# Tuning an antibody against a GyrI-like protein

The target is a GyrI-like small molecule binding domain-containing protein from Bacteroidota: MFTVKKIKAPVHIYFITQYPFPAGISKAWLELESYISERAGIKFYGVFDGQQYLAGCDSPNKLSVSRESLQEYIIPAGTYLAHTIHNWQDKKELIALTFQRMEEEPGCDKDSEDIEFYRSNTELVCLKSMK

The starting binder was an antibody Fv: VH: EVQLVESGGGLIQPGGSLRLSCVVSGFTIGDSAMSWIRQAPGKGLEWVSVINFFGYIRYADSVKGRFTISRDSSQNTLYLQMNSLRAEDTAVYYCARLNHNSAAWGQGTLVTVSS VL: DIQMTQSPSPLSASVGDRVTITCQASQDIKNILNWYQQKPGKAPKLLIHDASSLQAGVPSRFSGSGSGTDFTFTISSLQPEDIATYYCQQLKSYPRTFGGGTKVEIK

The predicted pose of the binder on its target:
């Protein structure tokens, strides 16, 4: 079942570029990782806008590329539907299903981006805006 | 101290299967991209496969459909399942953690595919 | 896929010579290129990362330069212990391809 989460302040994430969904998802993550030697202390996000997918992180200073070469996505403060997928690395097929189910919930902004918050190696929080 | 120890190599007939293992220590396997690299006798290094810290996977065209990379975070172990082996798969197979500013390699395990 | 063309291969030189090895990438890889040394029967050893940054403990006679598509690896004064095969590798994108290698021998 879904919970309601309040994001109190905008979250700034940084990414290289967007790729077509779904074929571009693995390319997005593999490319972002190429600029990172160690993931410890970095929070990672996936964002899907209905056509394009981006992979990004909260730590632009840990990417071995100039800040001018990075693009920024801002997750607005507000109220979100949330669902945590435990041991997400073994369950990637559940991600799309989770967002499909969120769109069926009353009060969901079905036109908002699908936000994947990779809290840890074991927890992925799926987030979708409420109207 | 980072260590990578490969095992599971050996002599196998064409069409056979082997599973290589790489036990890592000094880091958590899920925190880094892990690669298999091979080197045929007297030849250069050839990239074979990667699994990144999100579990996305790529293969060299020469092994696609025959080899499967995987990992087990509870045992800190990387695997390479090799099926439908061919003579040209004969090589020393290294597991490696290759970052843009650091590298850790195992000692390699020899796979010989011969009738 | 990004192709890495490495030259020369092989290379013979005398102790004390300046040795130069080049790699060309088929696409812009910025500075995301590493140089490795491999001695017979051993795993490769990282010498230079990000085209020009020397790993800790690597002698200063080793150096690297370049960006974009053209890269150079130099041993300023070849020593007997530098007999090895040297490889470049691009890490910009997967597959993270290697150059063909340069075997350095003493005349």
């Amino acid at each position: 079942m879904f919970t309601v989460k309040k994001i109190k302040a905008p979250v700034h994430i940084y990414f290289i570029t967007q790729y077509p969904f779904p074929a571009g998802i693995s390319k997005a993550w593999l490319e972002l990782e190429s600029y990172i030697s160690e993931r410890a202390g970095i929070k990672f996000y996936g964002v899907f806008d209905g056509q394009q997918y981006l992979a990004g992180c909260d730590s632009p200073n840990k990417l071995s590329v100039s800040r001018e070469s990075l693009q920024e996505y801002i997750i607005p403060a507000g109220t979100y539907l949330a669902h945590t997928i435990h041991n997400w690395q073994d369950k990637k097929e559940l991600i799309a299903l989770t967002f499909q189910r969120m769109e069926e919930e009353p009060g969901c902004d079905k036109d908002s981006e699908d936000i994947e918050f990779y809290r840890s190696n074991t927890e992925l929080v799926c987030l979708k805006s409420m109207k | 101290e980072v260590q990578l120890v490969e095992s599971g190599g050996g002599l196998i007939q064409p069409g056979g299967s082997l599973r290589l293992s790489c036990v890592v220590s000094g880091f958590t396997i899920g925190d880094s991209a892990m690669s298999w690299i091979r080197q045929a006798p007297g030849k250069g290094l050839e990239w074979v496969s990667v699994i990144n810290f999100f579990g996305y996977i790529r293969y060299a065209d020469s092994v696609k459909g025959r080899f499967t990379i995987s990992r087990d975070s509870s045992q800190n172990t990387l695997y390479l399942q090799m099926n439908s082996l061919r003579a040209e798969d004969t090589a020393v197979y290294y597991c490696a953690r290759l970052n843009h500013n650091s590298a850790a390699w195992g000692q390699g395990t020899l796979v010989t595919v011969s009738s | 896929d990004i192709q890495m063309t490495q030259s020369p291969s092989p290379l013979s030189a005398s102790v004390g010579d300046r040795v130069t090895i080049t790699c060309q990438a088929s696409q812009d890889i910025k500075n995301i290129l590493n140089w490795y040394q491999q001695k017979p029967g051993k795993a490769p050893k990282l010498l230079i990362h990000d085209a020009s940054s020397l790993q800790a403990g690597v002698p200063s006679r080793f150096s690297g330069s370049g960006s974009g598509t053209d890269f150079t690896f130099t041993i300023s004064s070849l020593q007997p212990e530098d007999i090895a095969t040297y490889y470049c590798q691009q890490l910009k994108s997967y597959p993270r391809t290697f150059g063909g290698g340069t075997k350095v021998e003493i005349k």

Residues are numbered sequentially along each chain. All structures and binding outcomes here come from computation rather than experiment.

The site centered on the target's helical stretch from I25 to Y35 and the following loop, with F44, W88, Q89, K92 and Y118 nearby. The heavy-chain CDR-H2 loop supplied most of the starting contacts, with the other heavy-chain loops and the light chain adding the rest.

## Trial 1

Heavy-chain N99→T, in CDR-H3, appeared to improve predicted binding and became the current lead. Asparagine had rested against the target's S37 and hydrogen-bonded to its backbone. Threonine kept only the packing, so the contacts don't explain the gain.

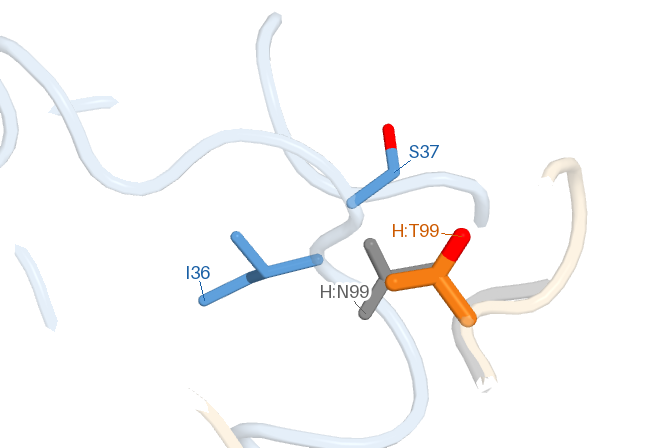
Heavy-chain N99→T beside target I36 and S37, with the old side chain gray, the new one orange and target residues blue. Each close-up shows one of several predicted models, with close polar atoms joined by dashes; the text follows the consensus of the predictions, so the two can differ.

## Trial 2

With heavy-chain A33→L, the binder was expected to track the current lead closely. In CDR-H1, alanine had only grazed the target's E33, whereas leucine packed against E33 and S34. Heavy-chain T99 lost its contact with target S37, perhaps canceling the benefit. Alanine stayed.

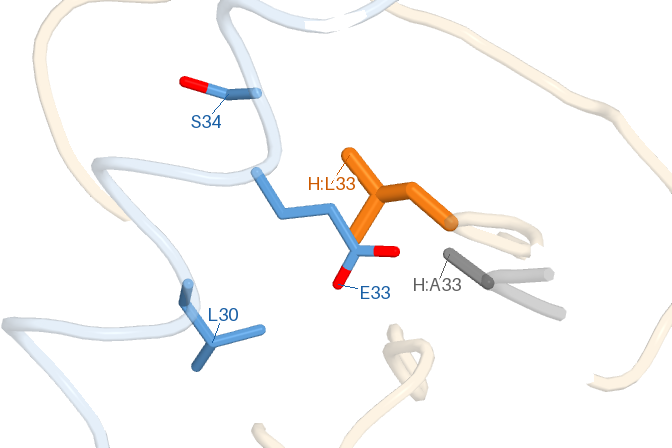
Heavy-chain A33→L with target L30, E33 and S34.

## Trial 3

The heavy-chain V50→N + G55→A variant's predicted engagement remained steady. Both positions lie in CDR-H2. Asparagine, like valine, just brushed the target's L30. Alanine turned a faint contact with target K92 into a backbone hydrogen bond and leaned on Q89, with no net benefit. Neither mutation was kept.

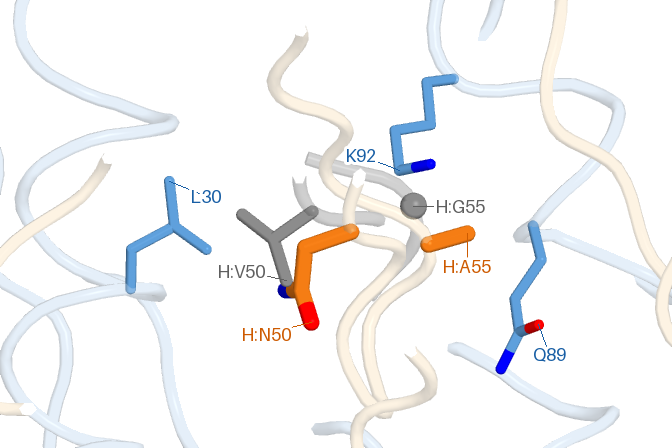
Heavy-chain V50→N + G55→A with target L30, Q89 and K92.

## Trial 4

Heavy-chain H100→R + light-chain S93→D appeared to strengthen modelled binding, and both entered the current lead. Histidine had packed against the target's S37 and S64, while arginine only skimmed S34, Y35 and S64. Light-chain position 93, in CDR-L3, made no lasting contact either way. The contacts leave the improvement unexplained, and neither mutation can claim it alone.

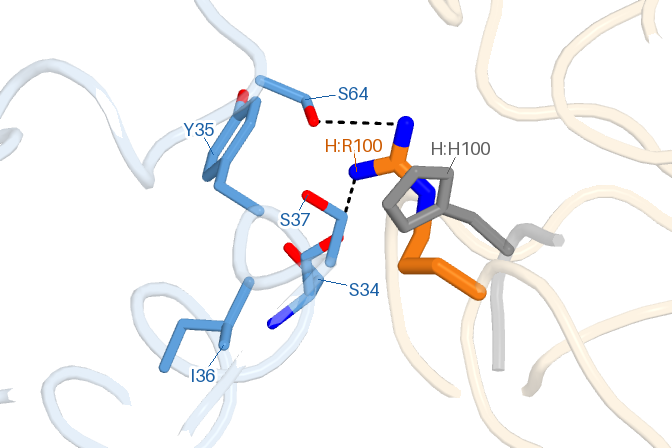
Heavy-chain H100→R with target S34 through S37 and S64.

## Trial 5

Carrying heavy-chain G55→D + light-chain L91→T, the binder was predicted to match the current lead. Aspartate sat at the fringe of target Q89 and K92 without forming a salt bridge, and light-chain position 91 stayed out of contact. Heavy-chain N101 picked up a hydrogen bond to target S37, but the lead stood.

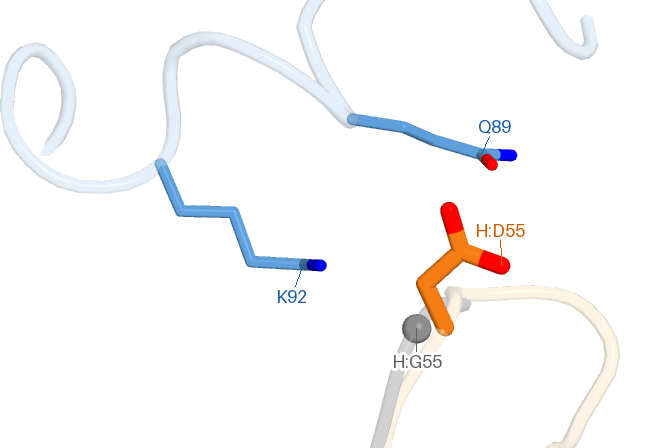
Heavy-chain G55→D with target Q89 and K92.

## Trial 6

For heavy-chain G30→K + G55→P, predicted engagement faded sharply. Lysine made a new but marginal contact with the target's N121. Proline lay lightly against Q89 and K92, and neighboring heavy-chain Y56 lost its packing on target K92. Since position 55 had accepted alanine and aspartate, proline's rigid backbone may have strained CDR-H2, though the lysine could share the blame. Both were dropped.

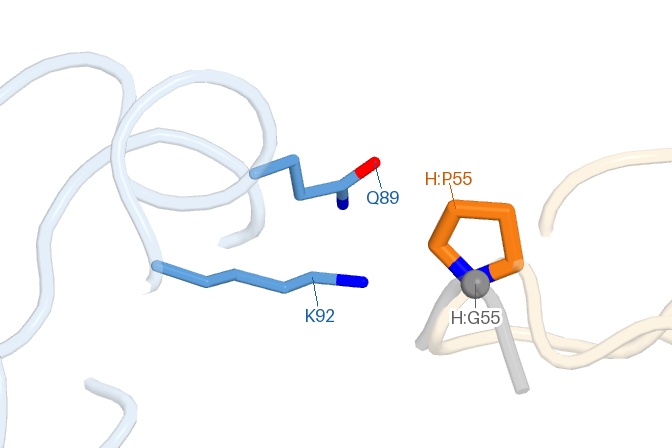
Heavy-chain G55→P with target Q89 and K92.

## Trial 7

Heavy-chain N101→D appeared to have no effect on computed binding. A glancing contact with the target's S37 became a hydrogen bond, and heavy-chain R100 settled against target S34. An exposed hydrogen bond may gain little over one made with water. The current lead was unchanged.

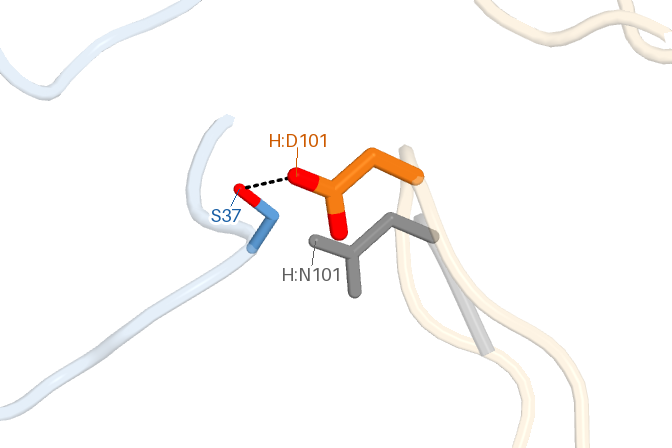
Heavy-chain N101→D with target S37.

## Trial 8

With heavy-chain Y56→T + light-chain I32→R, the binder was expected to fall far short of the current lead, and no reliable bound structure emerged. Tyrosine had spanned the target's I25, S26, W29, L30 and K92, while the CDR-L1 isoleucine only brushed Y35. Losing that broad aromatic surface is the likelier cause, although the pair was not separated. Both were discarded.

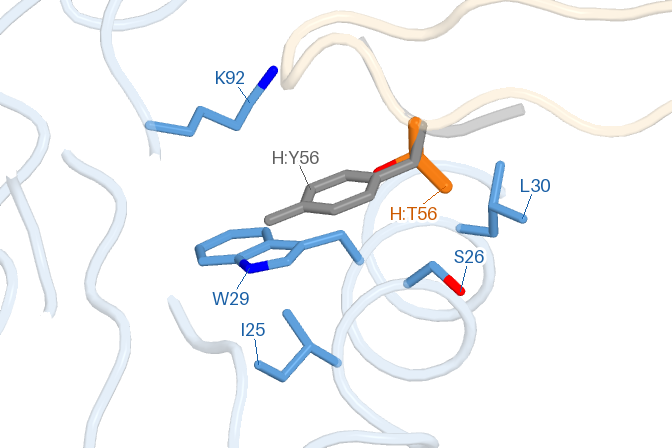
Heavy-chain Y56→T with target I25, S26, W29, L30 and K92.

## Trial 9

The heavy-chain I57→T + light-chain Y94→T variant's modelled engagement weakened, so it was set aside. The heavy-chain threonine came just within reach of target S26, and the light-chain one still packed on L30. Despite new hydrogen bonds elsewhere, heavy-chain Y56 lost target L30 and heavy-chain R58 lost its bond to S26, suggesting that CDR-H2 had shifted.

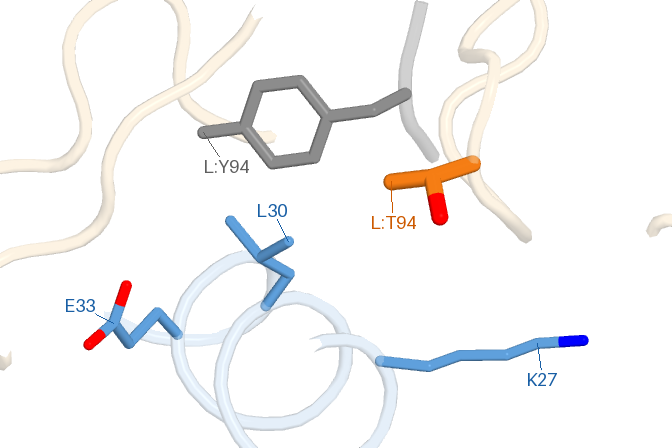
Light-chain Y94→T with target K27, L30 and E33.

## Trial 10

Heavy-chain R58→L + light-chain I32→A appeared to leave predicted binding unchanged. Leucine kept arginine's packing on target L30 but could not hydrogen-bond to S26, and alanine gave up a faint contact with Y35. Gains and losses elsewhere seemingly balanced. Neither mutation was retained.

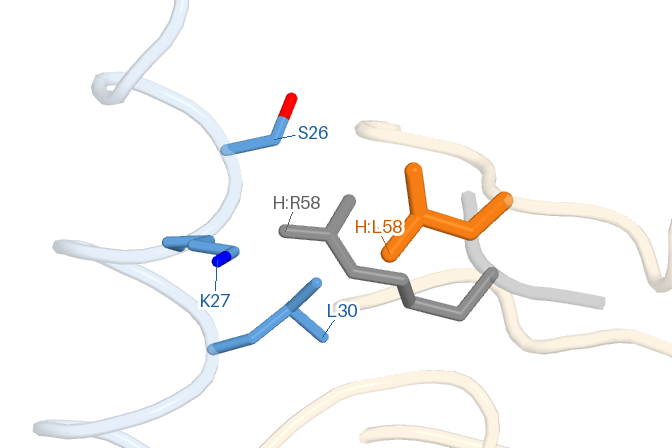
Heavy-chain R58→L with target S26, K27 and L30.

## Trial 11

Given heavy-chain I57→G + light-chain I32→G, the binder was predicted to underperform the current lead badly. Neither isoleucine had much direct contact, and the glycines had none. Yet heavy-chain F54, Y56 and R58 lost contacts with target K92, L30 and S26, respectively. Glycine at 57 may have loosened CDR-H2, though its effect was not isolated. The pair was rejected.

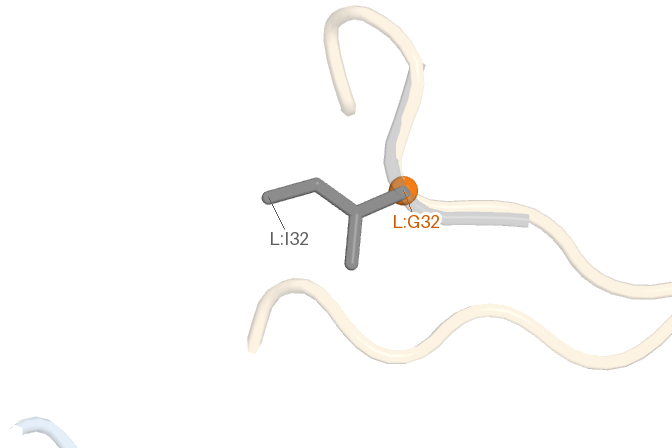
Light-chain I32→G, with the old binder laid onto the new pose and no target residue near enough to draw.

## Trial 12

The heavy-chain D31→I variant's computed engagement declined. Aspartate had been loosely in touch with the target's R39 and N121, whereas isoleucine packed on N121 and bonded to R39 through its backbone. A negative charge probably suits this polar spot better than a hydrocarbon does. Aspartate stayed.

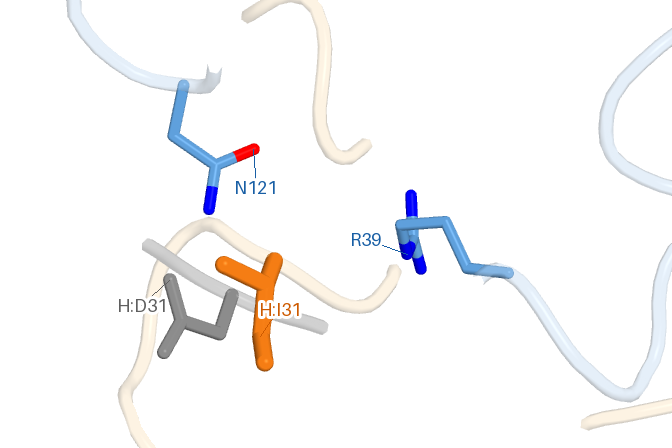
Heavy-chain D31→I with target R39 and N121.

## Trial 13

Heavy-chain G30→Y + F53→R appeared to impair predicted binding and was not adopted. Tyrosine added packing on the target's Q89. Phenylalanine had nestled against E33, R39 and F44, but arginine packed only on F44, with backbone hydrogen bonds to E33 and Q89. A positive charge beside target R39 may be a poor substitute for a ring, though the tyrosine could also have contributed.

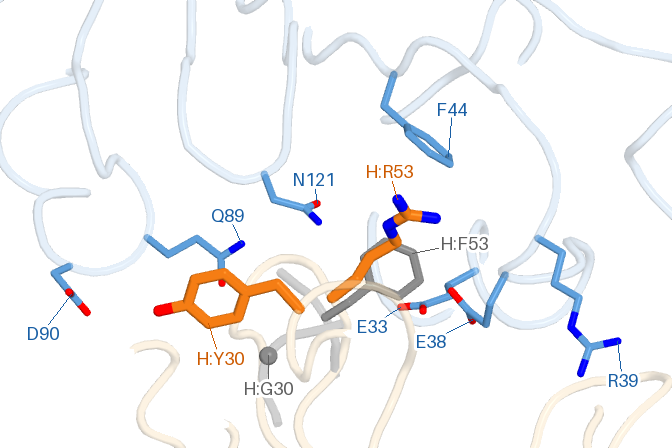
Heavy-chain G30→Y + F53→R with target residues including E33, R39, F44 and Q89.

## Trial 14

With heavy-chain F53→D + light-chain Y94→W, the binder was expected to trail the current lead by a wide margin, and the model found no dependable pose. Aspartate would put a negative charge beside target E33 and remove the ring against F44. Tryptophan might also crowd target L30, where tyrosine had rested. Neither was kept.

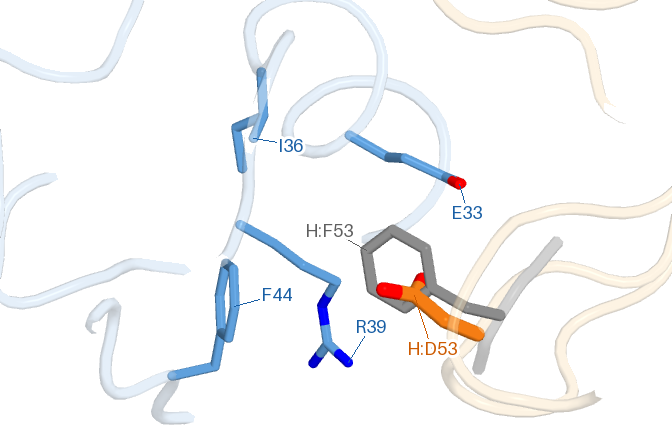
Heavy-chain F53→D with target E33, I36, R39 and F44.

## Trial 15

The heavy-chain R100→H + N101→D variant's predicted engagement intensified, making it the current lead. The restored histidine packed against the target's Y35, I36 and S64, replacing arginine's glancing contacts, and aspartate hydrogen-bonded to S37. Because N101→D alone had been neutral, histidine seems to be the better fit, at least beside that aspartate.

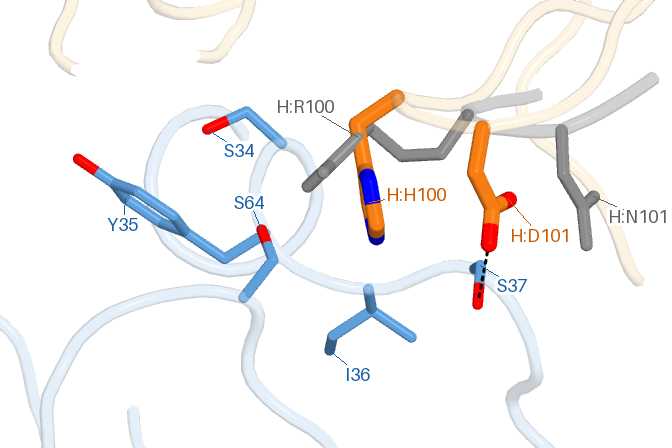
Heavy-chain R100→H + N101→D with target S34 through S37 and S64.

## Trial 16

Heavy-chain A33→L + N52→S appeared to improve modelled binding, and both joined the current lead. Leucine exchanged alanine's backbone bond to target E33 for packing on E33 and S34. Serine kept asparagine's hydrogen bond to E33 and its packing on L30. Heavy-chain F54 gained a backbone bond to target E33, and heavy-chain H100 traded I36 and S64 for hydrogen bonds to S34. Leucine alone had been neutral earlier, so the smaller serine may have made room for it, though serine was never tried alone.

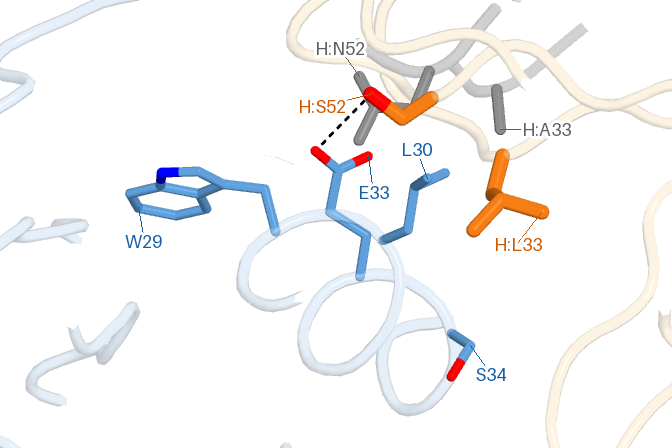
Heavy-chain A33→L + N52→S with target W29, L30, E33 and S34.

## Trial 17

With light-chain I32→Y, the binder was predicted to keep level with the current lead. Tyrosine merely grazed the target's Y35, as isoleucine had, so the larger ring apparently found nothing more to hold. Isoleucine stayed.

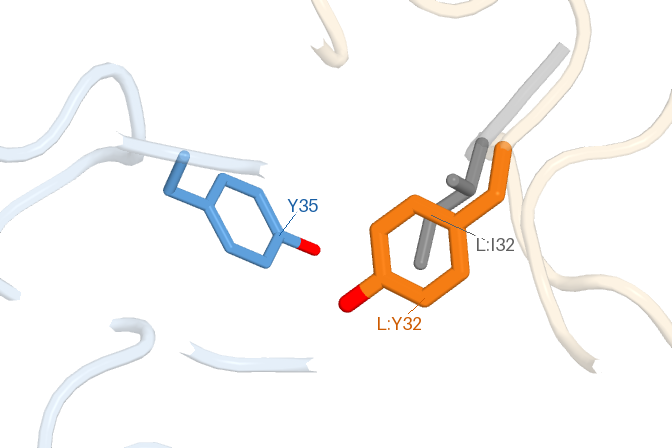
Light-chain I32→Y with target Y35.

## The final design

The best design came from trial 16: VH: EVQLVESGGGLIQPGGSLRLSCVVSGFTIGDSLMSWIRQAPGKGLEWVSVISFFGYIRYADSVKGRFTISRDSSQNTLYLQMNSLRAEDTAVYYCARLTHDSAAWGQGTLVTVSS VL: DIQMTQSPSPLSASVGDRVTITCQASQDIKNILNWYQQKPGKAPKLLIHDASSLQAGVPSRFSGSGSGTDFTFTISSLQPEDIATYYCQQLKDYPRTFGGGTKVEIK

It carried heavy-chain A33→L + N52→S + N99→T + N101→D and light-chain S93→D. Its predicted binding was far better than the start's, with a confidently modelled interface. That model showed salt bridges from heavy-chain D31 to target R39 and from light-chain D93 to target K27.

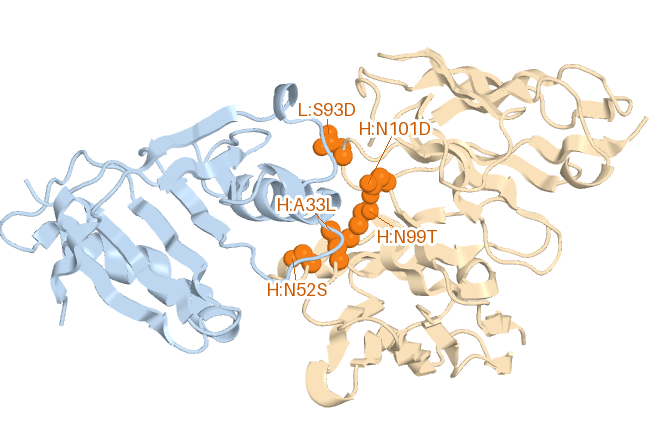
The final complex, with the target pale blue, the binder pale orange and side chains that differ from the start as orange spheres.

## What this target wants

The predictions favor an aromatic core in CDR-H2: heavy-chain F53 against target E33, R39 and F44, heavy-chain F54 against W29, F44, W88 and Y118, and heavy-chain Y56 across I25 to L30. F54 was never varied, so its case rests on contacts alone.

Around that core, they favor heavy-chain leucine 33 paired with a small hydrogen-bonding serine at 52, threonine at 99, and histidine at 100 beside aspartate 101. Acidic side chains at heavy-chain 31 and light-chain 93 complement the target's R39 and K27. Heavy-chain 58 and light-chain 32 look more forgiving.

The changes to avoid are charges at heavy-chain 53, a small residue at 56, proline at 55, glycine or threonine at 57, and replacing light-chain Y94, though all these warnings come from paired mutations. Only the predicted penalty for hydrophobic isoleucine at heavy-chain 31 was seen on its own.